# An antibody Fv against a BFN domain-containing protein

## The starting interface

The starting design is an antibody Fv, a paired heavy and light variable domain, modelled against a BFN domain-containing protein from an Omnitrophica bacterium. All structures and binding effects described here come from computation, and none has been measured.

Target sequence: MIELTLSKILIDENRADQVLVFREKKGTRLLPLVIGLPEAQSIQLRVREVDLPRPMTHDLMTNVIRDLDATIRNVVIDRMDHQTFYAKMNLKKSSGESVSVDARPSDCIAVALRAGVPIFAESKVMKMASVSSEGKGKND

Starting Fv: VH: QVQLQESGPELVKPGASVKISCKASGYSYSFYDSSWVKQSNGKSLEWIGIIFTDDGTTNYNQKFKGKATLTVDQASSTAYMQLNSLTSEDSAVYYCVRTLFLLLGDPYWGQGTTLTVSS VL: DIVLTQSPSSIYASLGERVTLTCKASQDVFPWGNWFQQKPGKSPKTLIYRLSKLADGVPSRFSGGGSGQDYSLTISSLEFEDIGIYYCLQNRSLPWTFGGGTRLEIK

This is the structural model for those sequences.
Amino acid sequence: MIELTLSKILIDENRADQVLVFREKKGTRLLPLVIGLPEAQSIQLRVREVDLPRPMTHDLMTNVIRDLDATIRNVVIDRMDHQTFYAKMNLKKSSGESVSVDARPSDCIAVALRAGVPIFAESKVMKMASVSSEGKGKND
Amino acid sequence: QVQLQESGPELVKPGASVKISCKASGYSYSFYDSSWVKQSNGKSLEWIGIIFTDDGTTNYNQKFKGKATLTVDQASSTAYMQLNSLTSEDSAVYYCVRTLFLLLGDPYWGQGTTLTVSS
Amino acid sequence: DIVLTQSPSSIYASLGERVTLTCKASQDVFPWGNWFQQKPGKSPKTLIYRLSKLADGVPSRFSGGGSGQDYSLTISSLEFEDIGIYYCLQNRSLPWTFGGGTRLEIK
Repeated sequence: MIELTLSKILIDENRADQVLVFREKKGTRLLPLVIGLPEAQSIQLRVREVDLPRPMTHDLMTNVIRDLDATIRNVVIDRMDHQTFYAKMNLKKSSGESVSVDARPSDCIAVALRAGVPIFAESKVMKMASVSSEGKGKND
Repeated sequence: QVQLQESGPELVKPGASVKISCKASGYSYSFYDSSWVKQSNGKSLEWIGIIFTDDGTTNYNQKFKGKATLTVDQASSTAYMQLNSLTSEDSAVYYCVRTLFLLLGDPYWGQGTTLTVSS
Repeated sequence: DIVLTQSPSSIYASLGERVTLTCKASQDVFPWGNWFQQKPGKSPKTLIYRLSKLADGVPSRFSGGGSGQDYSLTISSLEFEDIGIYYCLQNRSLPWTFGGGTRLEIK
């Protein structure tokens, strides 16, 4: 698994599709993801550290997980099929039991950023879907 | 309606510089990037570089470092490419291309700017 | 740099014929393969991006497919308006590189 950091959020409210760009934490590859406007706005709110008086959907998800005595360990973008990305949210119950929940990458990312947990991609996803961010002429 | 309007044809002497403009309209300018392509002899295509309109960072094809300089003016939604120390080898058609983050979306091509470098 | 080789350099085909153009990459570019058309005296028009995605306003007779090293453009039924030069492009790695083009003519 390869750890990612969020590099860019591209939002245009007049478009249905928005773009997230992740960078390898220890590397130069970029992973672009196309997501919906509501999910992009939810992520942007967290990145800007905006506190709202009422929980939105991803805040509610975090609250439900906590109130069921579970913690979020990480999220993983684990496969791509027909250019659709799939993800897992990995939880740990208070009993010590591990649970893996299938979810959209956008929802996993929104929750992971709120919980402050690592975001990973499987090596095969990076091989299939990442782009190189640099040639050999850096600092130019 | 998306439009990319490049500046008109240029006839210049060797050793001069030229600045080609690309004015965009009909879309959210900072959402997209600006790429530039050289077409020689009506067929041979080379990518020159890209400028990210949101922060002005650039990435150049090594072949064009020192030859081309890319800038943007966000207020006028206009990208610029300056070509320096012109030779007859620089005679070509130059396209600005609207790209979405390293071609995640479909590129939109300008009409082209013909550059003729003649002694 | 990733080298793109287009073959053949010219295709002569009849109206209504199925035509397939190929682009061979020196490295795997999946899914960052693209196709565009250039008619004489005109600017390029994008047909296919990300290997198989049809650009806006492009007729459904155009389709893209193949692998990361051998990818293709197919015209299911050739029309007169399809005359022109077709180029492949990869954007997997910088610098982005183009194929040499395939000229399509109607016999």

H: and L: mark heavy- and light-chain residues, and unprefixed residues belong to the target. Numbering runs sequentially along each chain and follows no antibody scheme.

CDR-H3 lies on a hydrophobic patch of the target's strands through H:L100, H:F101 and H:L104. Nearby, CDR-H1 meets the stretch from L10 to R15, and H:D54 of CDR-H2 forms a salt bridge with K8. The light chain reaches Q83 and the segment from K127 to E134, where a helix gives way to a loop, and H:N59 hydrogen-bonds to the backbone of S133. Each candidate is built on and compared with the baseline, the best design up to that point.

## The heavy-chain loops and the target's strands

H:L100→A, in CDR-H3, ranks lower than the starting design. The leucine packs against V19, whereas the alanine candidate cannot be placed on the target with confidence. A methyl group probably reaches too short a distance to cover the valine. The leucine stays.

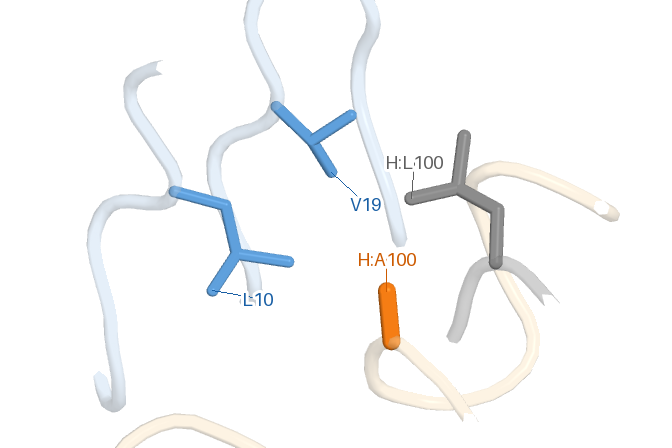
H:L100→A beside L10 and V19, with the old side chain in gray, the new one in orange and target residues in blue, as in all close-ups. Throughout, dashed lines are the polar contacts of just the one model drawn; the text goes by what most predictions agree on, which may be fewer bonds.

H:F31→R, in CDR-H1, probably ranks lower, though the result is uncertain. The phenyl ring rests on L10, I11, D12 and R15, and with arginine no reliable binding arrangement emerges. Arginine could in principle pair with D12, but it gives up the ring and brings a positive charge near R15. The replacement is not adopted.

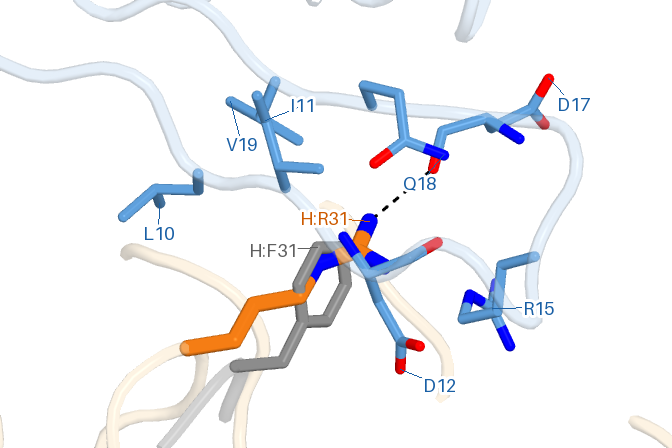
H:F31→R with L10, I11, D12, R15 and neighboring target residues.

In CDR-H3, H:F101→M is predicted to be deleterious. The phenylalanine sits against V21, L30 and P32, and the methionine candidate has no dependable placement. Since methionine is also hydrophobic, the site may need the breadth and rigidity of a ring as well as a nonpolar surface. H:F101 is kept.

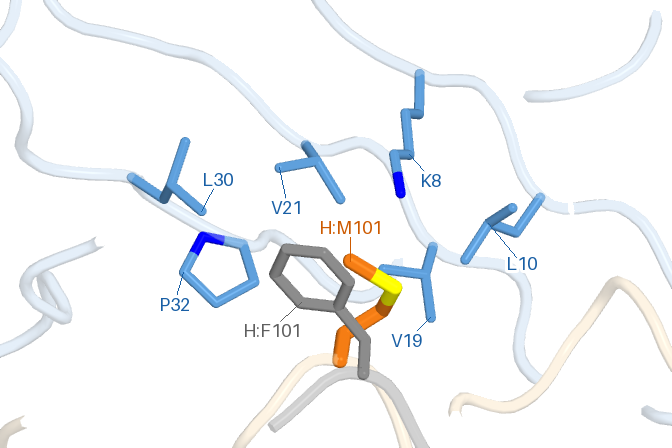
H:F101→M among target residues including V21, L30 and P32.

H:F31→K ranks below the baseline. As with arginine, the packing along L10 to R15 gives way to an uncertain model of the complex. The two results suggest that a flexible, positively charged side chain is a poor substitute for the ring here, despite the acidic residues nearby.

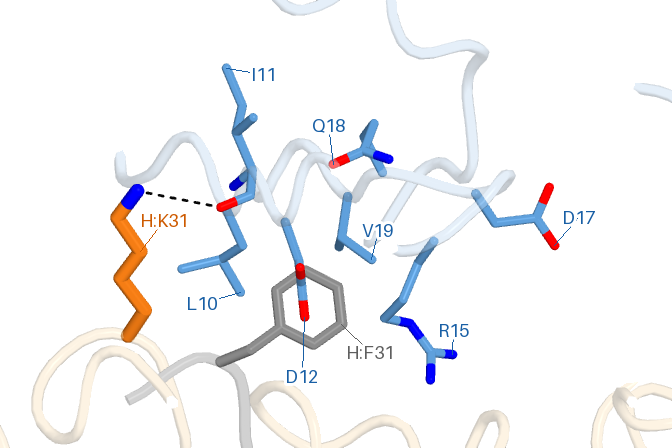
H:F31→K near L10, I11, D12, R15 and D17.

The prediction for H:D55→P, in CDR-H2, is deleterious. The aspartate only grazes K8, and the proline candidate is not positioned reliably, so the contacts say little about the cause. Proline removes a negative charge near the lysine and restricts the backbone next to H:D54, and either effect could matter. The aspartate remains.

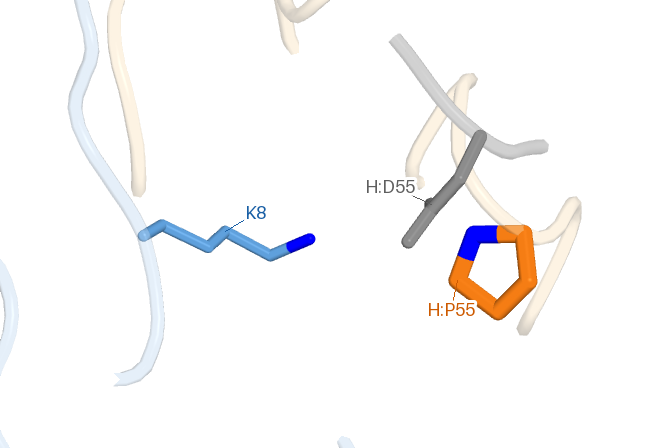
H:D55→P and the target's K8.

H:L102→K, in CDR-H3, ranks lower. The leucine makes only marginal contact with L30, V131 and S132, yet with lysine the complex is no longer modelled confidently. One possible reason is the cost of holding a charge in partly nonpolar surroundings. The baseline is unchanged.

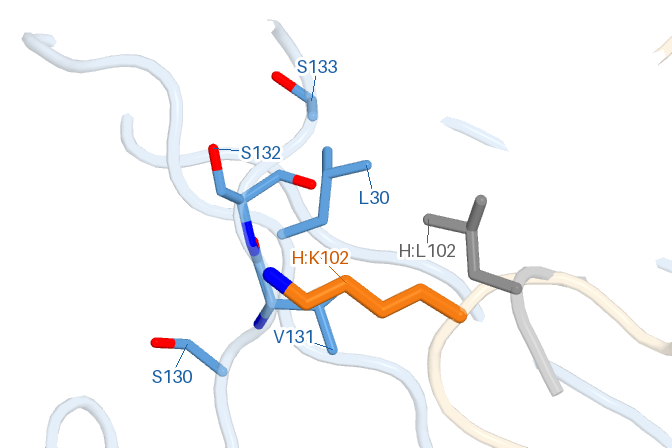
H:L102→K, with the candidate superimposed on the baseline's pose, near L30 and S130 to S133.

Together, H:F31→Y and H:F52→D are predicted to be deleterious. In the baseline, H:F31 covers L10 to D12 and R15, while H:F52 of CDR-H2 brushes K8. The candidate yields no trustworthy contacts. Tyrosine adds a hydroxyl to one ring, and aspartate trades the other ring for a short acid. Neither replacement is tested alone, so the loss cannot be assigned, and both are discarded.

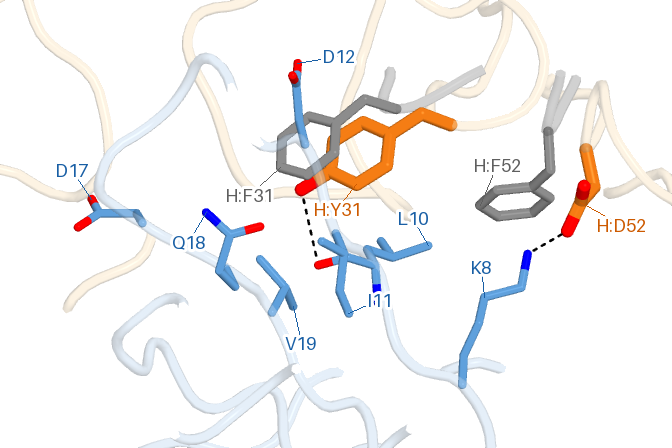
H:F31→Y and H:F52→D with target residues including K8, L10, I11 and D12.

A lower rank follows H:L104→R in CDR-H3. The leucine lies across V19, P32 and V34, and the arginine candidate finds no well-supported position. These nonpolar residues offer no partner for a guanidinium group, which plausibly explains the result. H:L104 is retained.

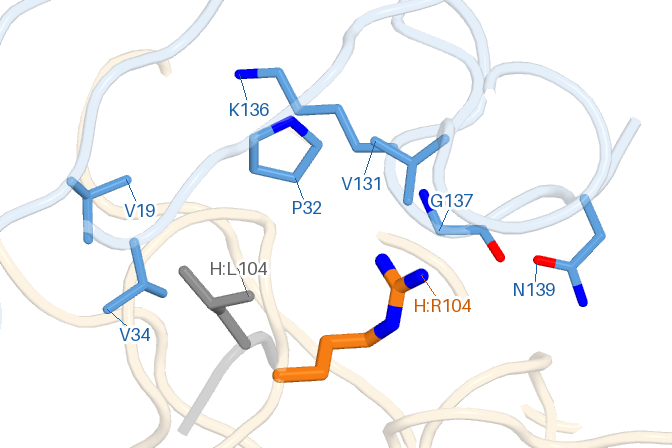
H:L104→R with V19, P32, V34 and residues near the target's C terminus.

H:L100→Y also ranks lower. Leucine's contact with V19 again has no reliable counterpart in the candidate. With both a smaller and a larger residue faring worse, the position appears to suit a medium-sized aliphatic side chain. The starting design is still the baseline.

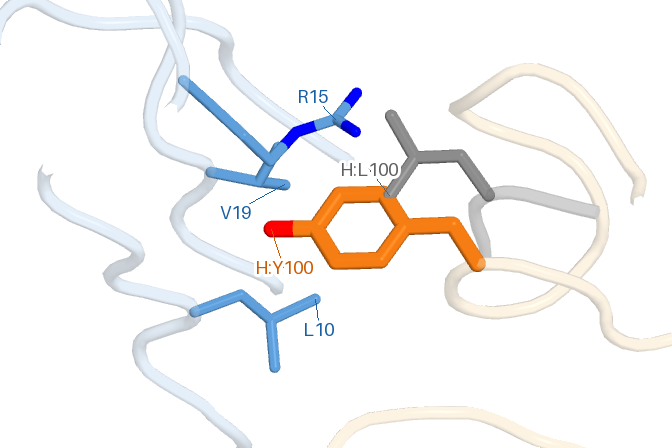
H:L100→Y near L10, R15 and V19.

## The interface around K8 and D17

The pair H:F52→Y and H:G105→R is predicted to be beneficial. Tyrosine at H:52 skims K8 much as phenylalanine does. In CDR-H3, glycine has no stable target contact, whereas arginine forms a salt bridge with D17, although it also comes close to the like charge of R15. The packing of the loop shifts too: H:F101 gains K8 and releases P32, and H:L103 takes over V19 and P32 from H:L104.

The new salt bridge is an attractive explanation, but the tyrosine and the repacking cannot be separated from it. Both replacements enter the baseline.

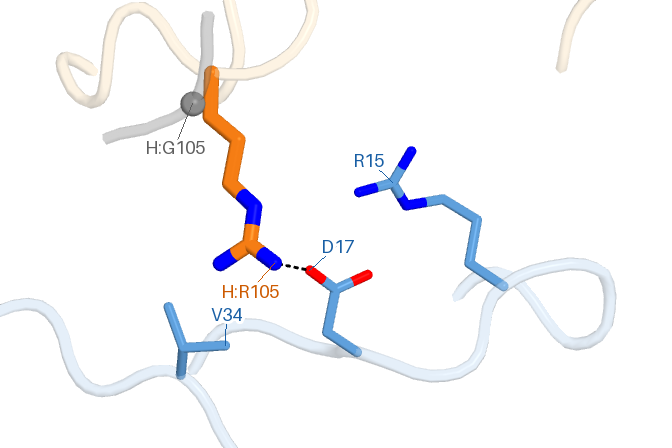
H:G105→R with R15, D17 and V34.

## CDR-L1 and the adjoining CDR-H3 contacts

L:P31→Y ranks much higher than this new baseline. Proline makes only glancing contact with Q83 and M128, while tyrosine packs against M80, Q83 and A129. Other contacts appear with it: L:F30 meets K127, L:W32 hydrogen-bonds to the backbone of S130, and H:R105 packs on V34. The large ring probably fills space that proline leaves open, and a freer backbone may help its neighbors settle. The tyrosine is carried forward.

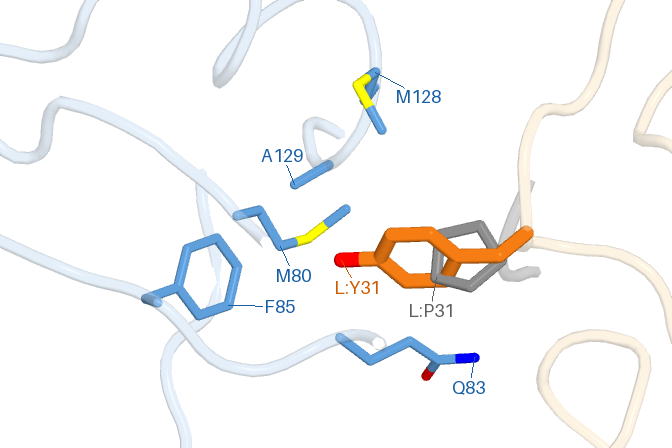
L:P31→Y with M80, Q83, F85, M128 and A129.

The combination of H:R105→K and L:Y31→G is predicted to be strongly deleterious. Lysine keeps the salt bridge with D17 and the proximity to R15 but loses the packing on V34. Glycine holds none of the tyrosine's contacts with M80, Q83 and A129. Elsewhere, H:N59 hydrogen-bonds to the backbone of S133, and L:L94 packs on E134 while losing a backbone hydrogen bond with S132.

Given the large gain when tyrosine is introduced alone, its removal is the likelier main cause, though the lysine may contribute. The baseline keeps H:R105 and L:Y31.

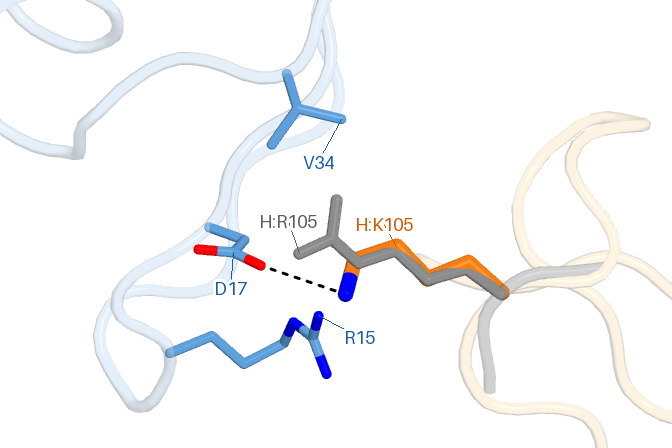
H:R105→K with R15, D17 and V34.

## CDR-L3 and the end of the target helix

L:R92→K ranks higher. Both residues hydrogen-bond to the backbone of K127 and S130, and both pair their own backbone with that of S132. The only other difference is the loss of the backbone hydrogen bond between L:L94 and S132, so the contacts do not account for the gain. Carbonyl groups at the end of a helix generally welcome a positive hydrogen-bond donor, and lysine's compact tip may fit them better. The lysine joins the baseline.

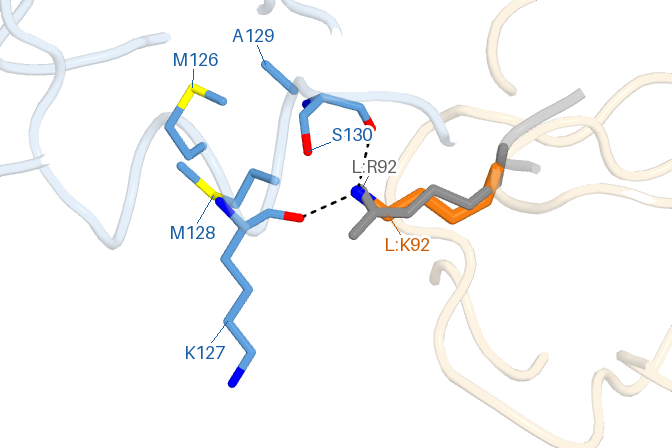
L:R92→K beside target residues M126 to S130.

## The middle of CDR-H3

H:L103→Y is predicted to be deleterious. In the current baseline the leucine no longer touches the target consistently, and neither does the tyrosine. The differences lie elsewhere: L:L94 gains packing on G135, while R15 loses its packing with H:F31 and its hydrogen bond with H:Y32. The bulkier residue may act indirectly, by altering the loop or the seating of the Fv. It is not adopted.

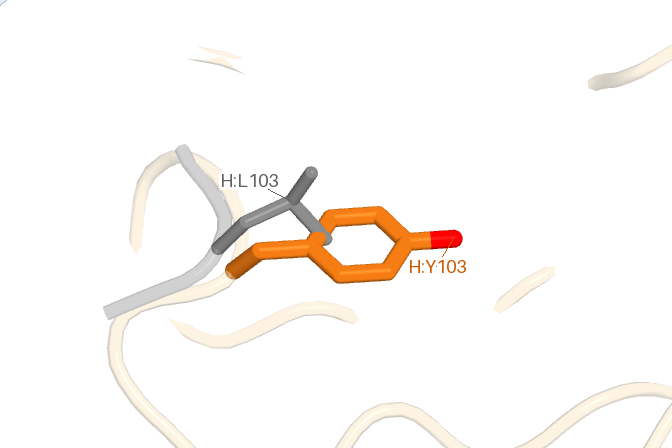
H:L103→Y, with no target residue near enough to be shown.

## The final design

The best design overall carries H:F52→Y, H:G105→R, L:P31→Y and L:R92→K. It ranks far higher than the starting design, and its interface is predicted with confidence.

Final Fv: VH: QVQLQESGPELVKPGASVKISCKASGYSYSFYDSSWVKQSNGKSLEWIGIIYTDDGTTNYNQKFKGKATLTVDQASSTAYMQLNSLTSEDSAVYYCVRTLFLLLRDPYWGQGTTLTVSS VL: DIVLTQSPSSIYASLGERVTLTCKASQDVFYWGNWFQQKPGKSPKTLIYRLSKLADGVPSRFSGGGSGQDYSLTISSLEFEDIGIYYCLQNKSLPWTFGGGTRLEIK

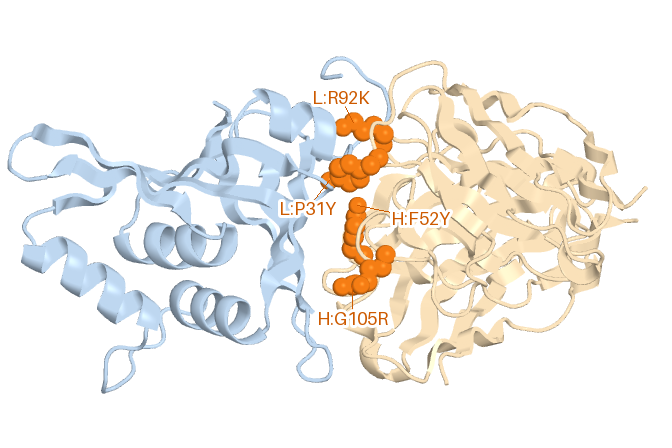
The final complex, with the target in pale blue, the Fv in pale orange and the side chains that differ from the start as orange spheres.

## What the predictions favor for this target

The predictions favor a hydrophobic CDR-H3 over the target's strands. In the final design, leucine at H:100 covers V19, phenylalanine at H:101 meets K8, V21 and L30, and leucine at H:104 spans V19, P32 and V34. Leucine at H:102 reaches V131. In CDR-H1, phenylalanine at H:31 suits the stretch from L10 to R15.

Polar contacts border this patch. H:D54 pairs with K8, H:Y32 hydrogen-bonds to R15, and H:R105 pairs with D17, although the arginine's benefit is seen only together with H:Y52.

On the light chain, the largest predicted gain comes from tyrosine at L:31 against M80, Q83 and A129, flanked by the aromatic L:F30 and L:W32. The target backbone from K127 to S133 accepts hydrogen bonds from L:W32, H:N59 and L:92, where lysine is preferred to arginine.

The predictions argue against a positive charge at H:31, H:102 or H:104, a much smaller or larger residue at H:100, and methionine in place of the ring at H:101. Proline at H:55 and tyrosine at H:103 are also disfavored, so a residue with little direct target contact is not necessarily free to change.